Substitutions in an antibody Fv designed against ThiS

The target was the sulfur carrier protein ThiS from Mucispirillum: MNVKINGENHTFNDNITLENIIKELNITINSIVAEVNGQVITKEKFSNTVIKDNDVIELIKFVGGG

The starting design was an antibody Fv with a heavy and a light chain: VH: QVQLQESGPGLVKPSETLSLTCTVSGGPINTIHYYWGWIRQPPGKGLEWIGSILYGVPAYYNPSLKSRVTISVDTSKNQFSLKMNSMTAADTAVYYCARKSPVPVDLSGDHYEVYIEYWGQGTLVTVSS VL: QSALTQPPSVSGAPGQRVAISCTGSSANIESIDYIHWYQQLPRTAPKLLIYGGSNRRSGVPDRFSGSQSGTSASLVITGLQPEDEADYFCQSYDSSVKANVFGTGTKVTVL

Backbone model:
């Protein structure tokens, strides 16, 4: 299936979770906030959020200060 | 256009807790794209950043105030709030809520470029016995 | 401890040029990022003028300009107008103390 992550196209197996996408991209989960189709997904929901074809994912890394 | 409006008491007794609310209109606060901040200004003096919050992340606080400040979000009312414990006369100031410029959508973690884009009108809080 | 230092005041006649410095201490030269500038008219909230060292916010007149080199920045007002009489604050993020910091403020007086 095709998904857009931070404006770029990616392909993954069907029924992948947001948590597994983050892991496949080699991103540190503890430092990430996410939106899927404009909806904020909290960290505790990453493993239960199944990504669908043509979903739009925005990932922002945060560090101290803002 | 996003608009910000502070609300809360104008007078607080020493040692009590200040509670202010910022009502946001023209855009949602449950987004990862913006920091929401509190800034204060004692009369005739300079500006002091109190803290900022990005939805989904614990708030960041000025280290000089961190022990007595809490910033929180109420998504059902599209509001964010400031609580400051143990108020003293030195805390008398105009309190502003604010929205910062968009956070870059990337994995760099460079949020240091964001600036204060919108300010509320401010609310004077006087601490008096 | 970090601070952004500004002159307490500057003045000029209408039509003249004034400059406001914003200087970080040598202790924080590597920890200060982009400097932003805010105008505060009397009895009003601050408003953004310049961001990212030199970018004017939409609607800010061309007579306002900013520059930055490292932890030193300057706000220049050319063709000074009576309505430019205000307080001006610079601001940045200081990673050494993990805080947003404001400059000490500069009052601009139009003679």
């Amino acid at each position: 299936m095709n998904v857009k992550i931070n404006g770029e196209n990616h392909t993954f197996n069907d029924n992948i979770t947001l948590e597994n996408i983050i892991k496949e991209l080699n991103i540190t989960i503890n430092s990430i906030v996410a939106e899927v189709n404009g909806q904020v997904i909290t960290k505790e929901k990453f493993s239960n959020t199944v990504i669908k074809d043509n979903d739009v994912i925005e990932l922002i890394k945060f560090v101290g200060g803002g | 256009q996003v608009q910000l409006q502070e609300s809360g008491p104008g007078l607080v007794k020493p040692s009590e807790t200040l509670s202010l609310t910022c009502t946001v209109s023209g855009g949602p606060i449950n987004t990862i794209h913006y920091y929401w901040g509190w800034i204060r200004q004692p009369p005739g003096k300079g500006l002091e950043w109190i803290g900022s919050i990005l939805y989904g992340v614990p708030a960041y606080y000025n280290p000089s105030l961190k022990s007595r400040v809490t910033i929180s979000v109420d998504t059902s009312k599209n509001q964010f709030s400031l609580k400051m414990n143990s108020m003293t006369a030195a805390d008398t100031a105009v309190y502003y809520c604010a929205r910062k410029s968009p956070v870059p959508v990337d994995l760099s973690g460079d949020h240091y470029e964001v600036y204060i884009e919108y300010w509320g009108q401010g609310t004077l809080v006087t601490v008096s016995s | 401890q970090s601070a952004l230092t500004q002159p307490p005041s500057v003045s000029g006649a209408p039509g003249q040029r004034v400059a406001i410095s914003c200087t970080g201490s040598s202790a924080n030269i590597e920890s200060i990022d982009y400097i932003h500038w805010y105008q505060q008219l009397p009895r009003t909230a601050p408003k953004l003028l310049i961001y990212g060292g030199s970018n004017r916010r939409s609607g800010v007149p061309d007579r306002f300009s900013g520059s930055q080199s490292g932890t030193s920045a300057s706000l220049v007002i050319t063709g000074l107008q009576p309505e430019d009489e205000a307080d001006y604050f610079c601001q940045s993020y200081d990673s050494s103390v993990k805080a947003n910091v404001f400059g000490t403020g500069t009052k601009v007086t139009v003679l």

The site comprised the target's strand residues Ile32 to Glu35 and Glu58 to Lys61, the nearby Asn6, Ile27 and Val40, and the C-terminal tail from Phe62 to Gly66. Heavy CDR-H1 faced the two glutamates, CDR-H2 touched Val40 and Phe62, and CDR-H3 ran alongside Leu59 to Lys61, while both chains met the tail's glycines. Numbering is sequential along each chain, and binder residues are marked heavy or light.

All structures and outcomes here were computed, and none was checked by experiment. Each mutant was compared with the parent sequence, meaning the best design up to that point.

1. Changing heavy glycine 109 to aspartate sharply decreased predicted affinity. This CDR-H3 glycine had only grazed target Lys61 and Val63, and the aspartate found no steady partner. Although some new contacts formed nearby, heavy Asp106 lost its backbone hydrogen bond with target Lys61. Glycine permits backbone angles that other residues resist, so the substitution may have reshaped the loop.

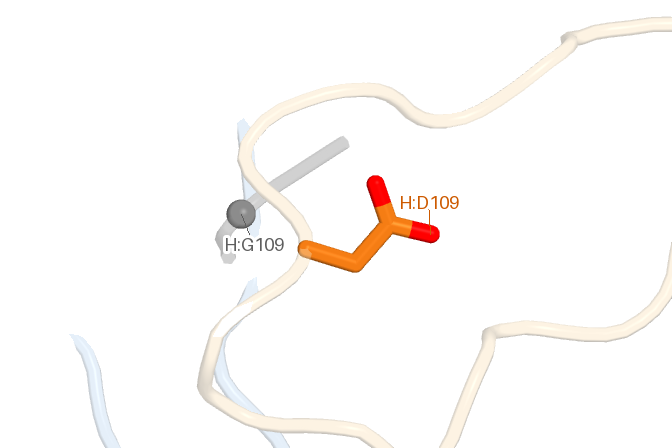
Heavy glycine 109 to aspartate, with the old binder laid onto the new pose and the old side chain gray and the new orange, as throughout; target residues, blue in other close-ups, are too distant to be drawn. Only one of the repeated predictions is pictured each time, with dashes for its possible hydrogen bonds; some don't hold up in repeat predictions, and the text doesn't count them.

2. The mutant with heavy tyrosine 112 changed to serine ranked better and became the parent sequence. Neither residue held a steady contact with the target from this CDR-H3 position, so the contacts did not explain the gain.

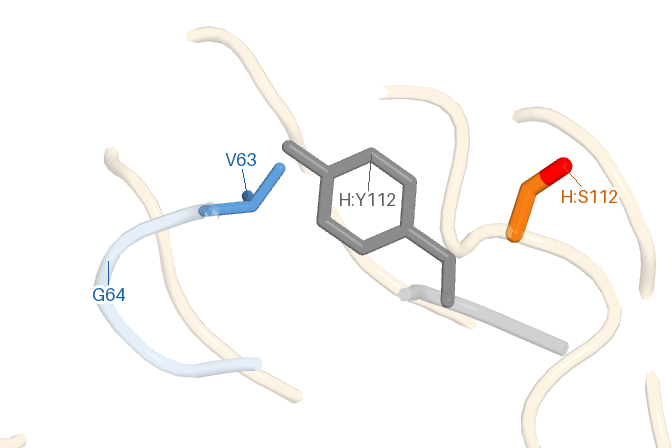
Heavy tyrosine 112 to serine, with target Val63 and Gly64.

3. Heavy valine 57 to isoleucine was predicted to destabilize the complex greatly. In CDR-H2 the valine had rested against target Phe62. Isoleucine kept that contact and also reached target Val33, but heavy Val105 lost its packing on target Ile60. The extra carbon may have crowded this spot and shifted the fit elsewhere.

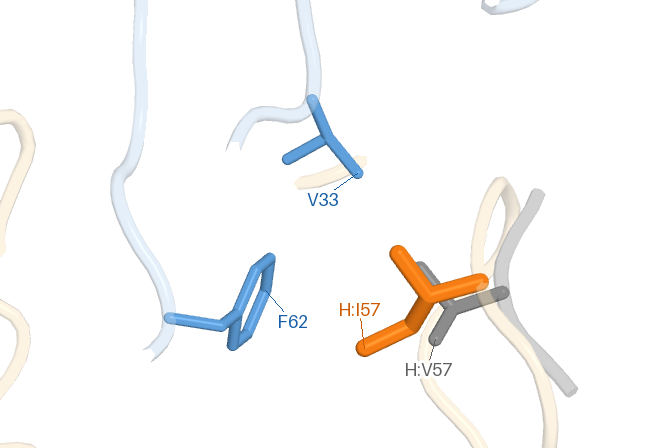
Heavy valine 57 to isoleucine, with target Val33 and Phe62.

4. Heavy glycine 109 to aspartate, now on the parent sequence carrying heavy Ser112, ranked far worse. The aspartate merely brushed target Lys61, with no salt bridge. Heavy Asp106 again lost its backbone bond to that lysine, and heavy His111 came off target Phe62. The repeated loss supported the inference that the loop needed glycine to line up with the target strand.

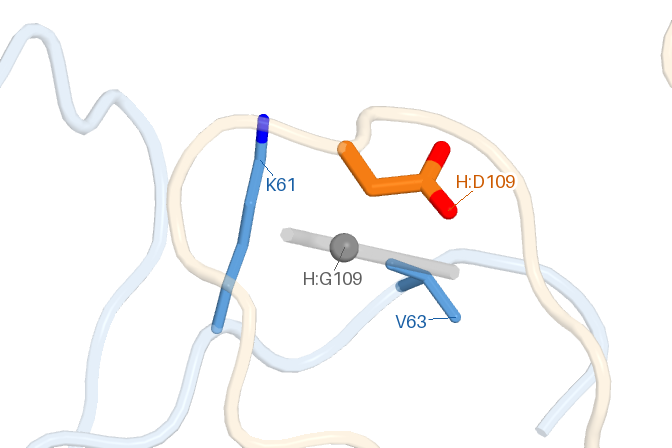
Heavy glycine 109 to aspartate, with target Lys61 and Val63.

5. Replacing heavy leucine 107 with isoleucine decreased predicted affinity. The leucine had extended from CDR-H3 to both target Ile27 and Leu59, whereas isoleucine kept only Ile27. The two side chains are equal in size, but isoleucine branches closer to the backbone, which probably left it the wrong shape for this hydrophobic patch.

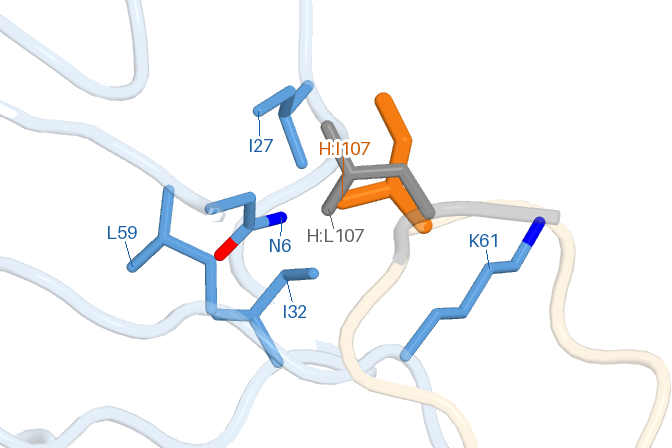
Heavy leucine 107 to isoleucine, with target Asn6, Ile27, Ile32, Leu59 and Lys61.

6. With heavy leucine 54 changed to aspartate, the design ranked far worse. This CDR-H2 leucine had lain against target Val33, and the mutant could not be placed on the target with confidence. No new contacts could therefore be read, but the cost of burying a charge against a nonpolar surface was a plausible cause.

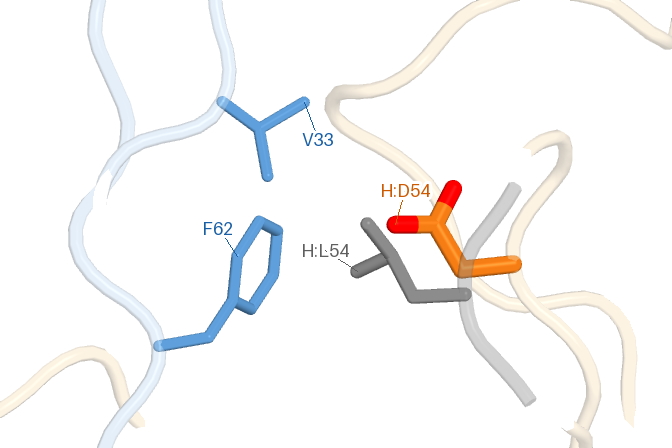
Heavy leucine 54 to aspartate, with target Val33 and Phe62.

7. Heavy tyrosine 60 to histidine produced a large drop in predicted affinity. The tyrosine ring, in CDR-H2, had covered target Gly64 and Gly65, while the smaller histidine only skimmed Gly66. Farther away, heavy Thr31 and Ile32 lost their hydrogen bonds to target Glu35. Glycines leave their backbone exposed, and a broad ring probably made the better surface for it to lie on.

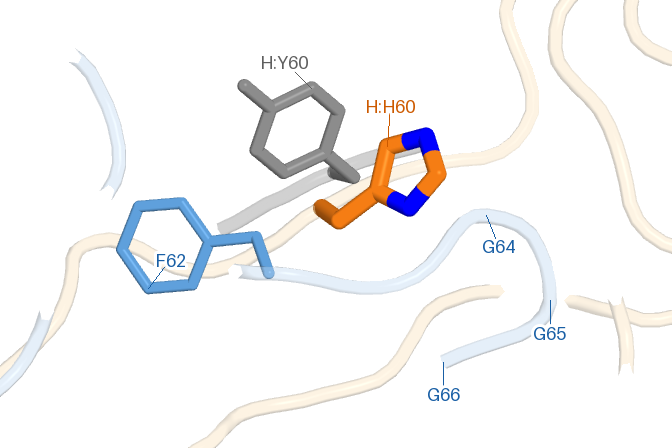
Heavy tyrosine 60 to histidine, with target Phe62, Gly64, Gly65 and Gly66.

8. Heavy tyrosine 55 to leucine was predicted to stabilize the complex, and this mutant became the parent sequence. Both side chains reached from CDR-H2 to target Val40, and heavy Val114 gained a contact with target Gly66. A compact aliphatic group may have suited the valine better than a hydroxyl-bearing ring, although the local contacts showed little difference.

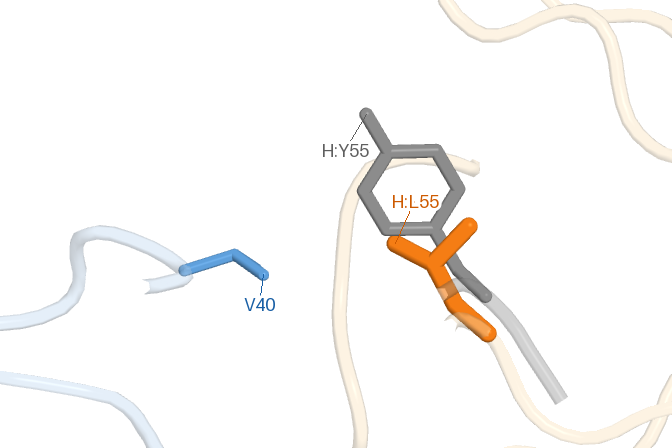
Heavy tyrosine 55 to leucine, with target Val40.

9. Changing light lysine 98 to arginine left the ranking about the same, and the substitution was not kept. The CDR-L3 lysine had hardly touched target Gly64. Arginine settled against it, and heavy Tyr35 gained a hydrogen bond to the backbone of target Gly66, but these additions brought no clear predicted benefit.

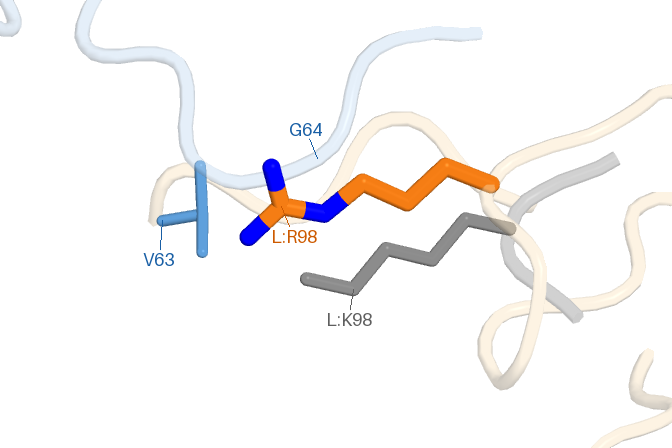
Light lysine 98 to arginine, with target Val63 and Gly64.

10. Heavy isoleucine 32 to arginine, together with heavy glycine 56 to alanine, ranked far worse and yielded no reliable model of the complex. The isoleucine had nestled among target Val33, Ala34, Glu35, Val40 and Ile60, with its backbone bonded to Glu35. The glycine had only grazed target Val33 and Lys43. A long, charged arginine in that largely hydrophobic hollow was the likelier cause, but neither substitution was tested alone.

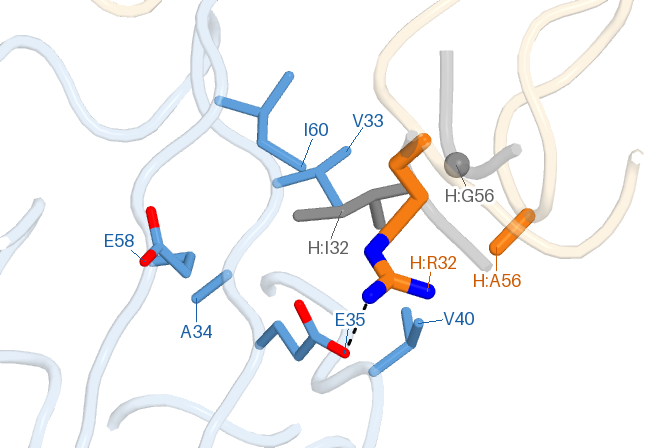
Heavy isoleucine 32 to arginine and heavy glycine 56 to alanine, with target Val33, Ala34, Glu35, Val40, Glu58 and Ile60.

11. Pairing heavy glycine 56 to isoleucine with heavy tyrosine 60 to isoleucine greatly decreased predicted affinity. Heavy Ile56 made new contacts with target Val33, Val40 and Thr42, while heavy Ile60 touched target Gly66 in place of Gly64 and Gly65. Heavy Thr31 and His33 lost their hydrogen bonds to the target glutamates. The effects could not be separated, though the shift along the tail resembled that in mutant 7, which also lacked the tyrosine.

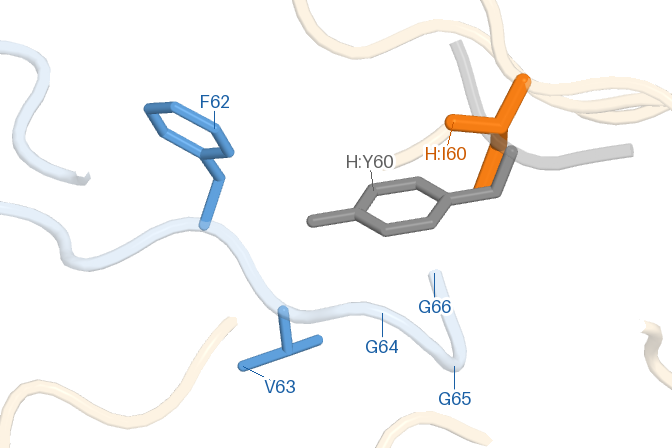
Heavy tyrosine 60 to isoleucine, with target Phe62, Val63, Gly64, Gly65 and Gly66.

12. Heavy histidine 33 to phenylalanine was predicted to destabilize the complex severely. From CDR-H1, the histidine had hydrogen bonded to target Glu35 and Glu58. Phenylalanine pressed against both and against target Ile60, but its ring cannot donate such bonds, which probably left the carboxylates covered and unpartnered. Heavy Leu107 also lost contact with target Leu59.

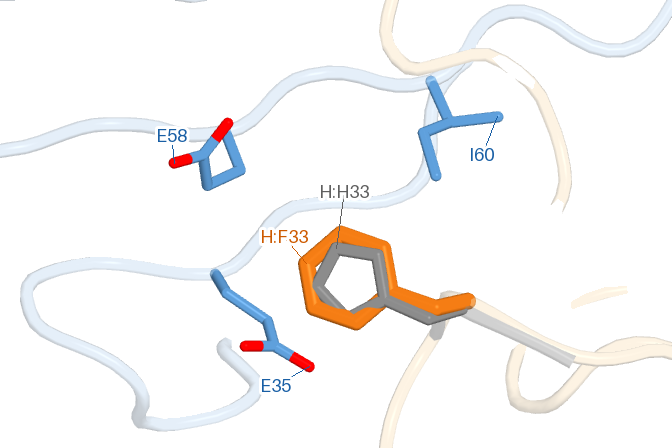
Heavy histidine 33 to phenylalanine, with target Glu35, Glu58 and Ile60.

13. The mutant carrying heavy serine 52 to threonine ranked far worse. Threonine preserved this CDR-H2 residue's hydrogen bond to the backbone of target Gly66 and added packing there. However, heavy Tyr60 lost target Gly65, and heavy His111 lost both its bond to the target Lys61 backbone and its contact with Phe62. The added methyl group appeared to displace the tail from a tight space.

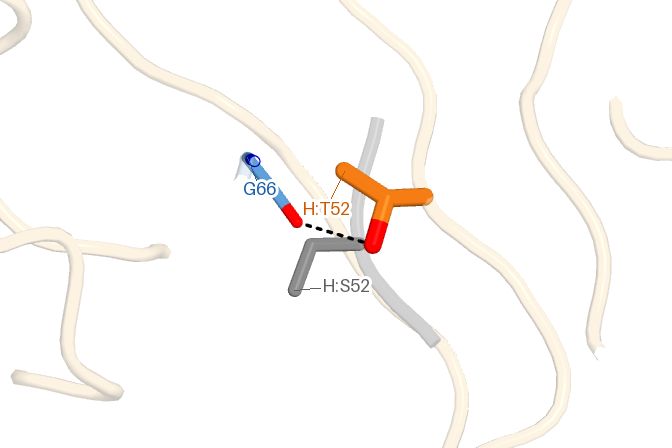
Heavy serine 52 to threonine, with target Gly66.

14. Predicted affinity fell steeply when heavy aspartate 106 was changed to leucine. The aspartate had paired backbone to backbone with target Lys61, and the mutant's binding pose was too uncertain to interpret. Leucine could in principle make the same bond, so the aspartate side chain may have supported the CDR-H3 conformation or complemented the lysine's charge.

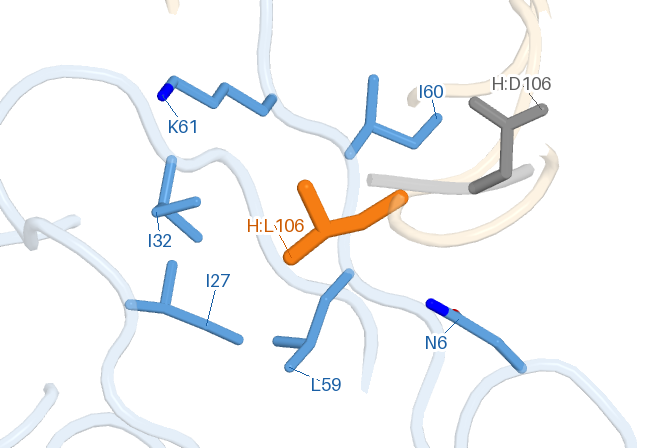
Heavy aspartate 106 to leucine, with target Asn6, Ile27, Ile32, Leu59, Ile60 and Lys61.

15. Heavy histidine 111 to proline ranked far worse. The CDR-H3 histidine had bonded to the backbone of target Lys61 and leaned on Phe62, whereas proline touched Val63 instead. Heavy Asp106 lost its own bond to target Lys61, and heavy Leu55 left target Val40. Proline's rigid backbone probably distorted the loop beyond the substituted position.

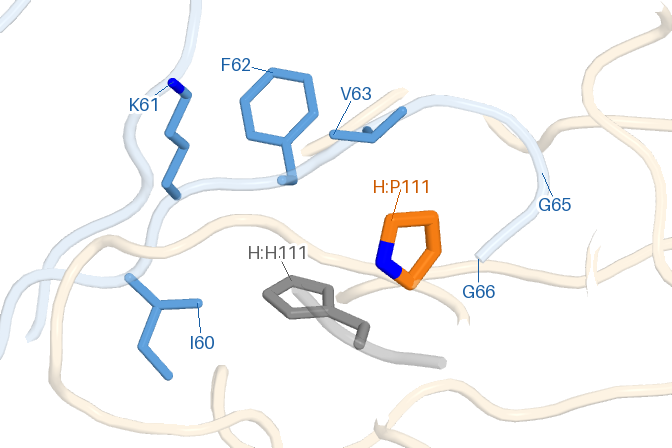
Heavy histidine 111 to proline, with target Ile60 to Val63, Gly65 and Gly66.

16. Substituting heavy histidine 33 with arginine decreased predicted affinity. Despite its positive charge, arginine reproduced neither hydrogen bond to target Glu35 and Glu58, and only brushed Glu58 and Ile60. Taken with the phenylalanine mutant, this suggested that the position needed hydrogen bonding groups at histidine's reach, which neither a plain ring nor a longer cation supplied.

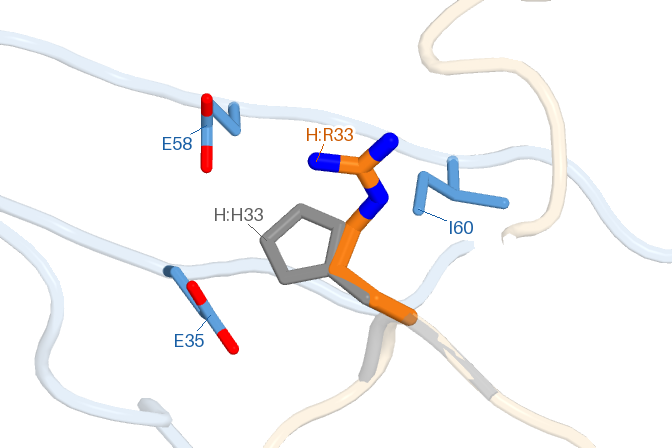
Heavy histidine 33 to arginine, with target Glu35, Glu58 and Ile60.

17. Heavy valine 57 to alanine, combined with heavy histidine 111 to leucine, increased predicted affinity, and both entered the parent sequence. Alanine still touched target Phe62. Leucine gave up the histidine's contacts with target Lys61 and Phe62 and packed against Val63 and Gly66. Heavy Tyr35 gained a bond to the target Val63 backbone, heavy Trp49 met target Gly65 and heavy Leu54 met target Val33, while heavy Tyr60 and Val114 lost some tail contact. Neither substitution could be credited alone. Still, the result fitted limited room at heavy position 57 and showed that the histidine's bond was dispensable here. Unlike proline, leucine left the heavy Asp106 pairing intact.

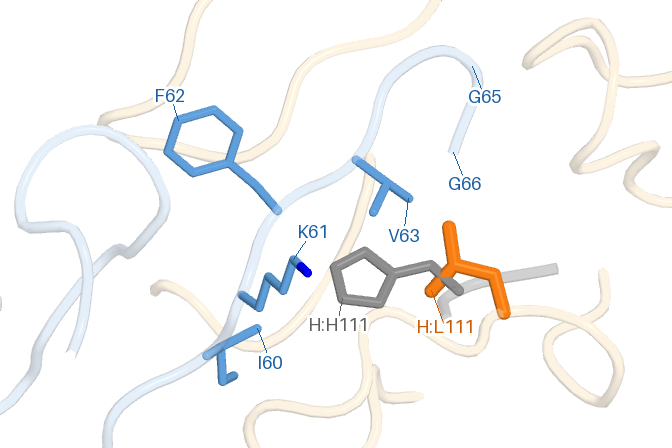
Heavy histidine 111 to leucine, with target Ile60 to Val63, Gly65 and Gly66.

18. Heavy tyrosine 35 to lysine was predicted to destabilize the complex. This CDR-H1 tyrosine had bonded to the backbone of target Val63 and packed against Gly66. Lysine bonded to the Gly65 backbone instead. Other residues gained contacts with the tail's glycines, but heavy Leu54 lost target Phe62 and heavy Leu111 lost target Val63. A flexible chain probably held the tail less well than a ring with a fixed hydroxyl.

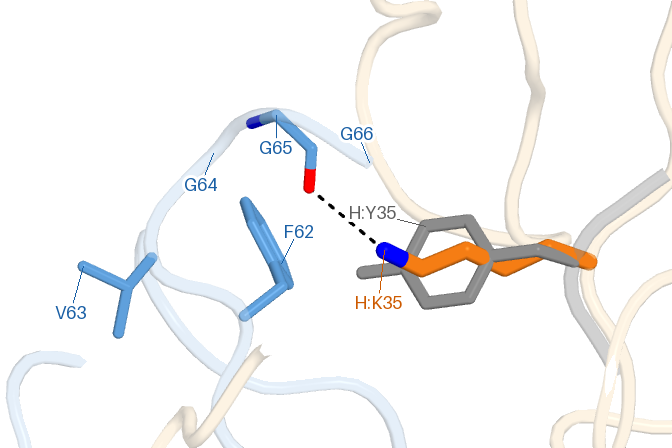
Heavy tyrosine 35 to lysine, with target Phe62 to Gly66.

The best design overall was mutant 17, which carried heavy tyrosine 55 to leucine, valine 57 to alanine, histidine 111 to leucine and tyrosine 112 to serine. It ranked far better than the start, and its interface was predicted with confidence: VH: QVQLQESGPGLVKPSETLSLTCTVSGGPINTIHYYWGWIRQPPGKGLEWIGSILLGAPAYYNPSLKSRVTISVDTSKNQFSLKMNSMTAADTAVYYCARKSPVPVDLSGDLSEVYIEYWGQGTLVTVSS VL: QSALTQPPSVSGAPGQRVAISCTGSSANIESIDYIHWYQQLPRTAPKLLIYGGSNRRSGVPDRFSGSQSGTSASLVITGLQPEDEADYFCQSYDSSVKANVFGTGTKVTVL

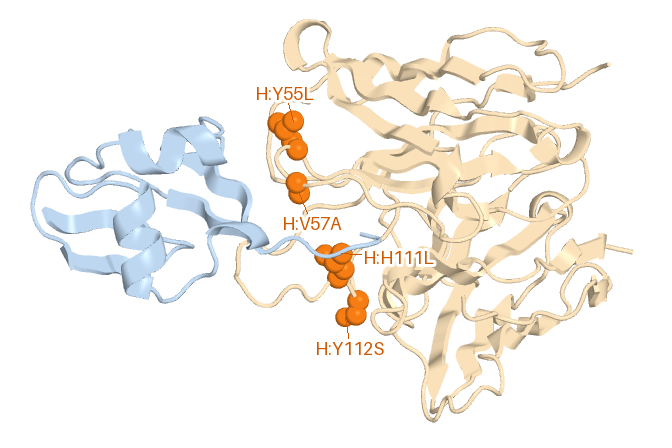
The final complex, with the target pale blue, the binder pale orange and the side chains that differ from the start as orange spheres.

On the target's strands, the predictions favored hydrophobic side chains of the right shape. Heavy Ile32 filled the hollow between target Val33, Val40 and Ile60, and heavy Leu54, Leu55 and Leu107 covered target Val33, Val40 and the Ile27–Leu59 patch, respectively. Target Glu35 and Glu58 were best served by hydrogen bonds from heavy His33, with heavy Thr31 also bonding to Glu35. In CDR-H3, the predictions favored heavy Asp106 paired with the target Lys61 backbone, glycine at 109, and serine over tyrosine at 112.

For the target's tail, they favored a close-fitting channel, with tyrosines at heavy 35 and 60, a small hydroxyl at heavy 52, and heavy Ala57 and Leu111 as a pair. Heavy Lys100 and light Tyr93 and Asn100 also bonded to the tail's backbone, though they were never varied. The predictions argued against charge on the hydrophobic patches, extra bulk at heavy 52 or 57, proline at heavy 111, and trading the hydrogen bonds to the glutamates for packing. New contacts at a substituted residue often came with losses elsewhere, and the favored designs kept the glutamate bonds, the strand pairing and the hold on the tail together.